Mutating a minibinder against a RidA family protein

The target is a RidA family protein from Deminuibacter soli.

Target sequence: MVYQVENGKITEYWVQTDRLGLEEQLKHNQQAAAVKTGGKAPYTAAVAANGLLYVSGQIGTDAGGNLVNTSFEVEAQQVMQNLGNVLQTHGLAYNNLVNVTIYLTSMQQYAAINEVYSRYFTGAFPARVCIAVQELPKQARVEIAAVAALQAVK

Starting binder sequence: SLEEELEEIERRILALKMNIKINLNNMKIYLPYYKKAMKEYKNTTDKKKKKKLKKELKEYRQLFKSFTEMIKANMKMLKKLMKERKKVKKKMRQ

Modelled complex:
Amino acid sequence: MVYQVENGKITEYWVQTDRLGLEEQLKHNQQAAAVKTGGKAPYTAAVAANGLLYVSGQIGTDAGGNLVNTSFEVEAQQVMQNLGNVLQTHGLAYNNLVNVTIYLTSMQQYAAINEVYSRYFTGAFPARVCIAVQELPKQARVEIAAVAALQAVK
Amino acid sequence: SLEEELEEIERRILALKMNIKINLNNMKIYLPYYKKAMKEYKNTTDKKKKKKLKKELKEYRQLFKSFTEMIKANMKMLKKLMKERKKVKKKMRQ
């Protein structure tokens, strides 16, 4: 994977080597999630109302439901990816976000979350709050809830 | 209006292109860390360290899968929007 030919090569390499695995994993994860909840969780991933999409809090679980937690940075990246997946299924992108709430279990991670989070925006940032809480599900270190505009934000 | 419809489509196209760039950039950022962890995994004989590195490598592979799935989904939606844009532009010429 070389860098300018790299962008094409890196993308092609990762896509090609994992093409079948990605499709199979998506099927497995959908089945596993349904089995775990008995078919009905007490919340939805997102609810649309009044021109906005309300996205429930995301933690850094992988497709199998296991927390990605070897480092905070990788955990935070997984959270942002999970948020993006919800947005994408509603035809939205990160630039549609208008409000973001970040929950941390320690403010010592404030610089690290800002570094990861900022990579997902190329223009104006959404309104945001970041606070520390006692605990998060599955011993997560970060959780992000958000509101997106259903029409693209300029 | 058709003009408003076209503007919305263009904004969505731009957002998807930016998402693709974000995911590609994140792959570039983490690739050297993955390579370093793989080298350490191959070179270590410490059982505890090897087990930790194995988990770290698995998490990088999952993260790269997440990046590539997002790129793929965004490219699919981009293709649909570009077709929709053509249709709107055609109607505007009528």

Every structure and binding outcome here is computed rather than measured.

What happens with histidine in place of Arg12 and phenylalanine in place of Leu16, both on the binder's first helix? The variant scores below the starting design, which remains the baseline that new mutations build on. Arg12 hydrogen-bonds to the backbone of target Gly91, while Leu16 has no lasting contact. The variant cannot be placed reliably on the target, and neither mutation can be blamed alone.

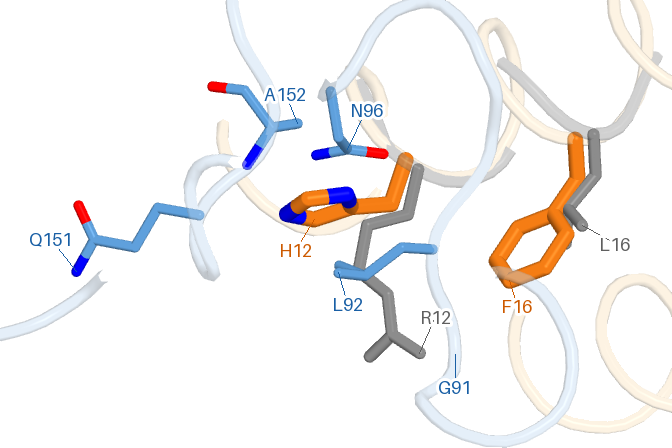
Histidine in place of Arg12 and phenylalanine in place of Leu16 on the earlier pose, with old side chains gray, new ones orange and target residues, including Gly91 and Leu92, blue. The close-ups each come from a single predicted structure, whose polar contacts are dashed; some don't hold up in repeat predictions, and the text doesn't count them.

How does the second helix take arginine in place of Lys55 and aspartate in place of Glu59? This design scores far above the baseline, and both mutations carry forward. Arg55 keeps the hydrogen bond to target Asn69. Asp59 still rests against target Val68 and Thr70 and bonds to the backbone of Asn69 and Thr70, losing only the bond to the Thr70 side chain.

The binder shifts: its Gln62 gains contact with target Val68 and a hydrogen bond to Gln78, and its Phe67 meets target Gln77. Binder Arg11 escapes the like charge of target Lys154, though the bond to target Gly91 is lost. The shorter aspartate may let the helix settle closer, but this step does not separate the two mutations.

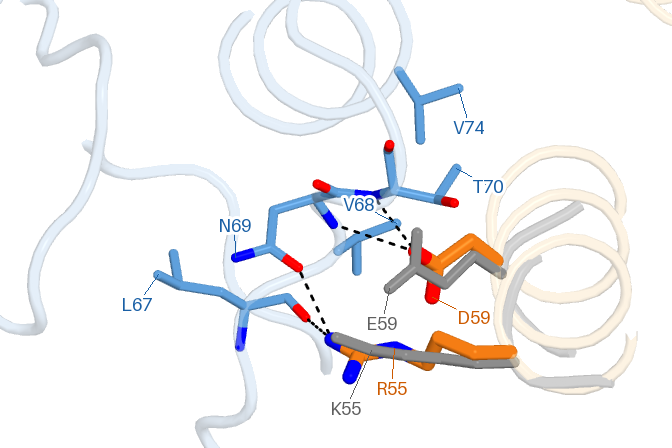
Aspartate in place of Glu59 and arginine in place of Lys55, with target Val68, Asn69 and Thr70.

What about methionine in place of Ile22 and lysine in place of Met70, one on each helix? The pair is far inferior by the score, with no dependable binding position. In the baseline, Ile22 lies against target Tyr120, and Met70 covers target Gly84 and Asn85. Burying a charge may be costly, as may trading a branched side chain for a flexible one.

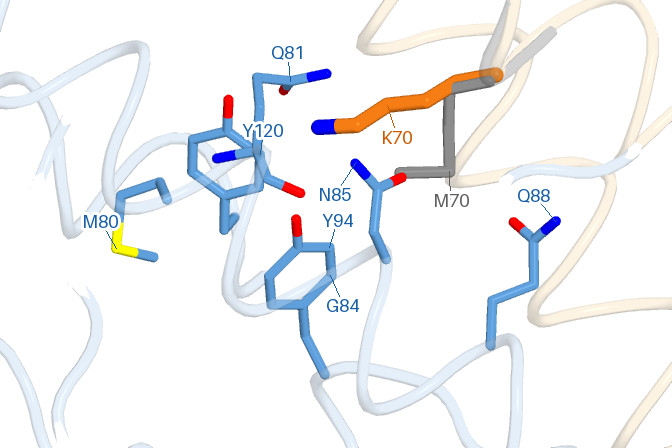
Lysine in place of Met70 on the earlier pose, with target Gln81, Gly84 and Asn85.

Where do glutamine in place of Ser66 and tyrosine in place of Met82, on the second helix, leave the design? It scores below the baseline. Ser66 hydrogen-bonds to target Gln81; the longer glutamine still touches that residue but bonds to target Asn85 instead. New contacts appear elsewhere, yet binder Phe67 leaves target Gln77, suggesting a less favorable seating. Position 82 has no steady partner either way.

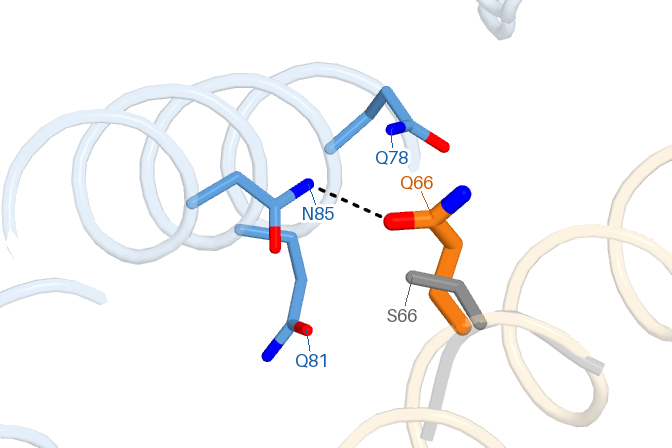
Glutamine in place of Ser66, with target Gln78, Gln81 and Asn85.

On the same helix, what comes of methionine in place of Arg61 and asparagine in place of Met70? The result scores far below the baseline. Neither residue at 61 engages the target consistently. Asn70 hydrogen-bonds to target Gln81 but gives up methionine's packing on Gly84 and Asn85, and binder Phe67 again loses target Gln77. The new bond seems a poor exchange for that nonpolar coverage.

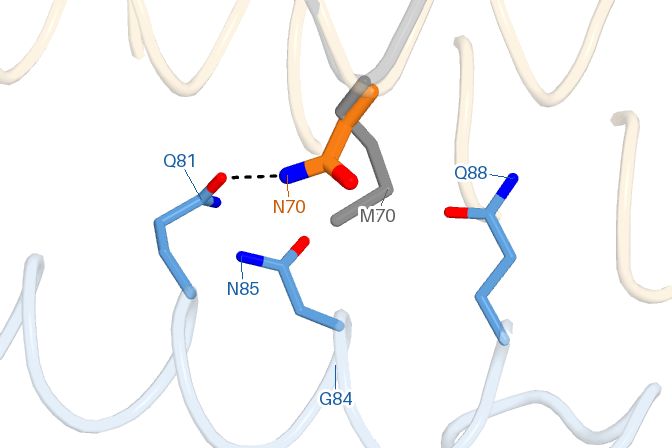
Asparagine in place of Met70, with target Gln81, Gly84 and Asn85.

How do threonine in place of Ile20 and threonine in place of Tyr60 fare? They are far inferior by the score. Position 20 has no regular target contact before or after. Tyr60's faint touch on target Val74 disappears, and binder Met18 slips off target Thr122. These losses hardly explain the drop; perhaps the larger residues support the binder's own fold.

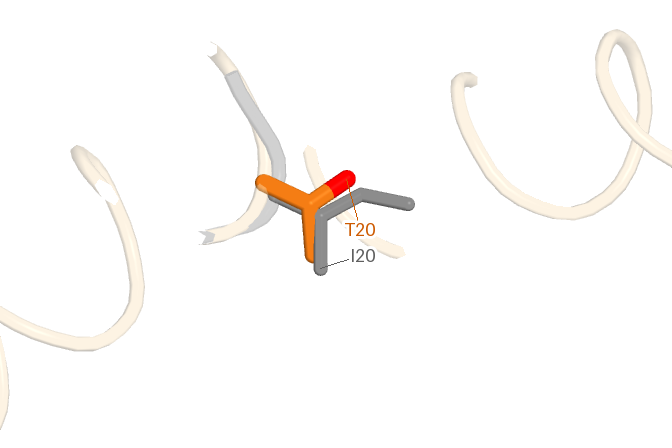
Threonine in place of Ile20, with no target residue near enough to draw.

What follows from glutamine in place of Glu56 and tyrosine in place of Ser66, on the second helix? The design scores far below the baseline, and its placement is uncertain. Glu56 ordinarily leans on target Thr70, and Ser66 fits against target Gln81. An aromatic ring may be too large for the serine's space.

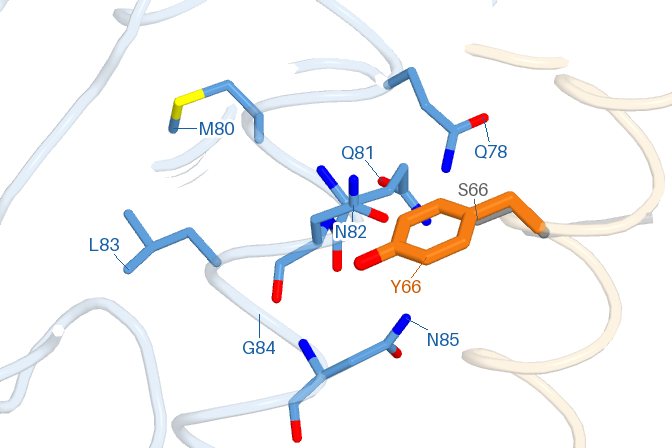
Tyrosine in place of Ser66 on the earlier pose, with target Gln78, Gln81 and Asn85.

What is the effect of arginine in place of Ile29 and glycine in place of Ala73? The variant scores about level with the baseline and is not kept. Arg29 packs against target Arg119 as isoleucine does, but brings like charges together. New hydrogen bonds from binder Tyr30 to target Glu73 and Arg119 may compensate. Binder position 73 only grazes target Gln88 in both designs.

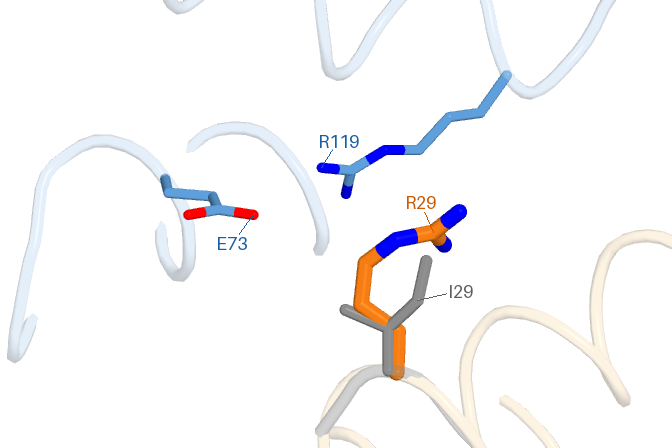
Arginine in place of Ile29, with target Glu73 and Arg119.

And glutamate in place of Met18, with methionine in place of Asp59? By the score this step is far inferior, and no trustworthy complex emerges. Glutamate puts a charge where Met18 meets target Thr122. Methionine lacks the carboxylate with which Asp59 holds the backbone of target Asn69 and Thr70. Either change could account for the fall.

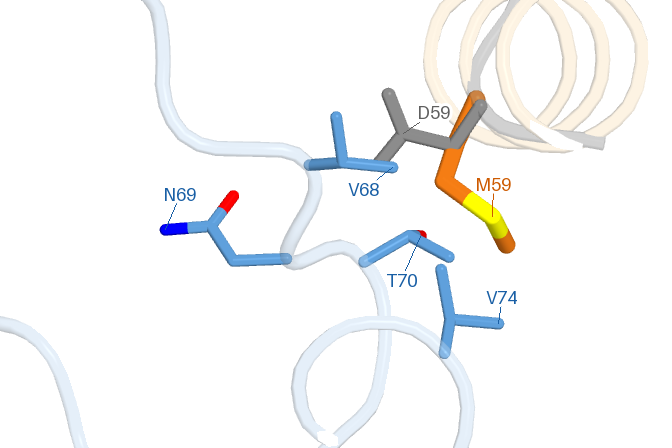
Methionine in place of Asp59 on the earlier pose, with target Val68, Asn69 and Thr70.

How does the binder respond to tyrosine in place of Leu31 and histidine in place of Gln62? It scores below the baseline. Tyr31 reaches target Met1, where leucine has no stable contact. However, Gln62 packs against target Asp62 and Val68 and hydrogen-bonds to Gln78, whereas histidine merely brushes them. Its rigid ring probably cannot match glutamine's reach. Binder Phe67 also loses target Gln77.

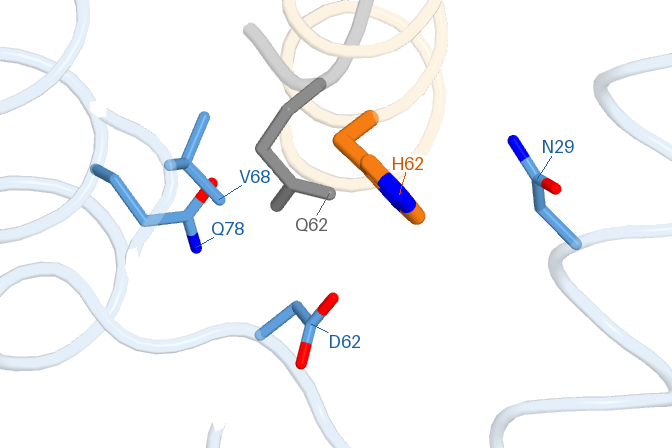
Histidine in place of Gln62, with target Asp62, Val68 and Gln78.

What do lysine in place of Leu31 and leucine in place of Lys79 bring? The score is essentially unchanged, so the baseline stays. Neither position holds a target contact before or after, which may be why both tolerate such different chemistry.

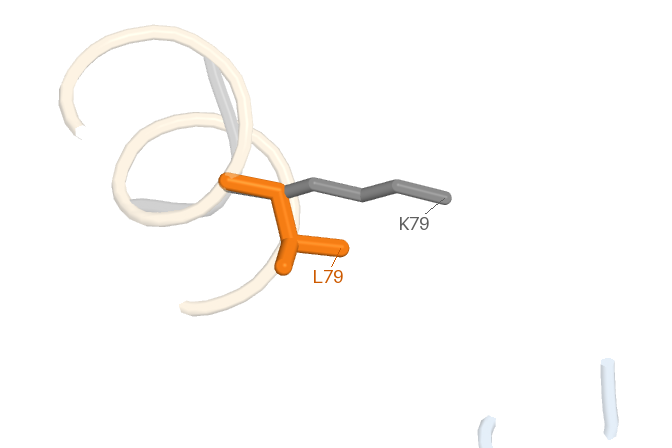
Leucine in place of Lys79, with no target residue within drawing range.

What if the first helix carries glutamate in place of Arg11 and leucine in place of Asn26? This version scores far below the baseline and has no clear docking position. Arg11 only skims target Ala152, but Asn26 hydrogen-bonds to target Arg119 and Tyr120. Leucine's side chain cannot make those bonds, although the charge reversal at 11 may also matter.

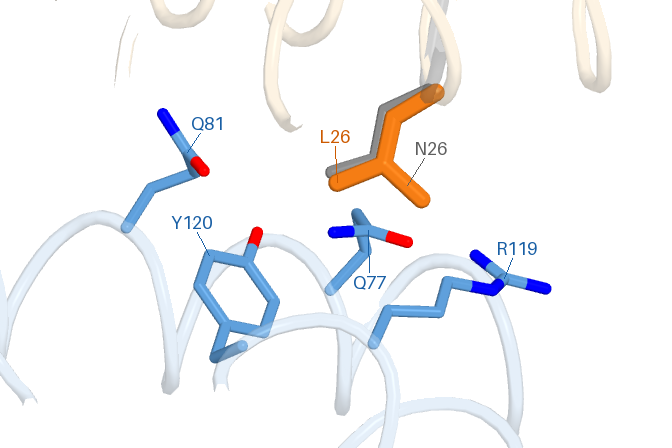
Leucine in place of Asn26 on the earlier pose, with target Gln77, Arg119 and Tyr120.

How do asparagine in place of Met18 and histidine in place of Ser66 compare? They are far inferior by the score, leaving the binding geometry unresolved. Asparagine offers target Thr122 less nonpolar surface than methionine, and histidine adds bulk beside target Gln81. Glutamine, tyrosine and histidine at 66 all accompany losses, suggesting limited room, though none is tested alone.

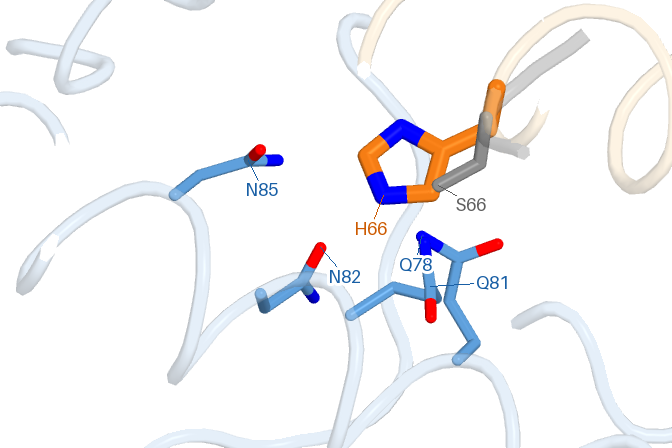
Histidine in place of Ser66 on the earlier pose, with target Gln78, Gln81 and Asn85.

What happens on the first helix with glycine in place of Ala15 and phenylalanine in place of Leu16? The design is superior by the score and becomes the baseline. Gly15, like alanine, lightly touches target Ala93 and Asn95. Phe16 lies against target Gly91 and Leu92, giving a previously idle position a contact. Binder Glu8 now meets target Gln151, Arg12 bonds to the backbone of target Leu150, and Met70 reaches target Gln81.

A flat ring plausibly suits the exposed backbone around a loop glycine. Yet Phe16 also appears in the losing first step, so any benefit seems to depend on the surrounding sequence.

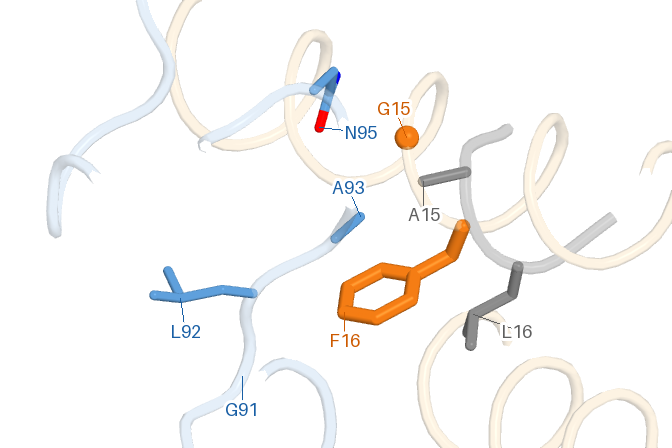
Phenylalanine in place of Leu16 and glycine in place of Ala15, with target Gly91, Leu92, Ala93 and Asn95.

From this baseline, what do histidine in place of Arg12 and lysine in place of Tyr33 do? They score about the same and are set aside. His12 trades the bond to target Leu150 for glancing contacts. Lys33 forms a salt bridge with target Glu73, where tyrosine has no steady partner, and binder Tyr30 gains hydrogen bonds. Meanwhile binder Glu56 leaves target Thr70, so gains and losses may cancel.

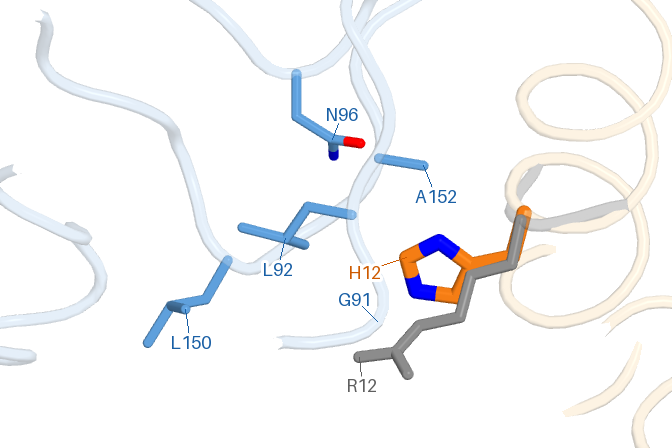
Histidine in place of Arg12, with target Gly91, Asn96 and Leu150.

What about pairing histidine in place of Arg12 with asparagine in place of Glu8, a helical turn away? The variant is comparable by the score, and the baseline stands. Asn8 keeps the bond to the backbone of target Ala152 and adds one to Gln151. His12 releases target Leu150 but bonds to Asn96 and rests on Gln151 and Ala152. Binder Glu7 gains a salt bridge with target Lys154, while Glu56 again loses target Thr70. This edge appears to accept several polar arrangements.

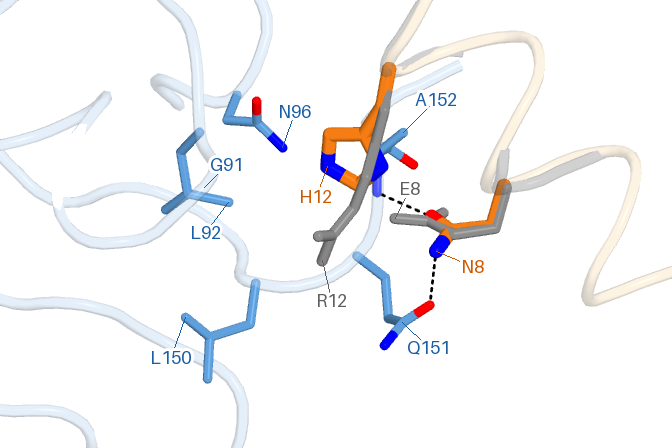
Histidine in place of Arg12 and asparagine in place of Glu8, with target Asn96, Gln151 and Ala152.

The best design overall carries Gly15, Phe16, Arg55 and Asp59. It scores far above the start, and its interface is predicted with confidence.

Final binder sequence: SLEEELEEIERRILGFKMNIKINLNNMKIYLPYYKKAMKEYKNTTDKKKKKKLKRELKDYRQLFKSFTEMIKANMKMLKKLMKERKKVKKKMRQ

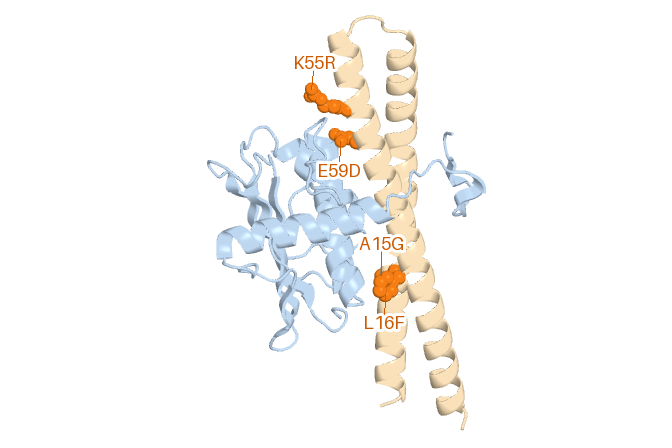
The final complex, with the target pale blue, the binder pale orange and side chains that differ from the start as orange spheres.

On the binder's second helix, the predictions favor a short carboxylate at 59 for the backbone of target Asn69 and Thr70, alongside arginine at 55. They favor glutamine at 62 for target Gln78 and a small hydrogen-bonding residue at 66 for target Gln81. Nonpolar Leu63, Phe67 and Met70 cover the target helix running from Val74 to Asn85.

On the first helix, they favor Phe16, together with Gly15, against target Gly91 and Leu92. Nonpolar residues at 18 and 22 suit target Thr122 and Tyr120, while Asn23, Asn26 and Tyr30 supply hydrogen bonds to target Gln81, Tyr120 and Gln77, respectively. Binder positions 8, 12, 29, 33 and 79 appear more forgiving.

Because the mutations come in pairs, these preferences are inferences. The predictions argue against bulk at binder position 66, charged or short polar residues at 18 and 70, nonpolar replacements at 26 and 59, and shrinking Ile20 and Tyr60 together, even though those two scarcely meet the target.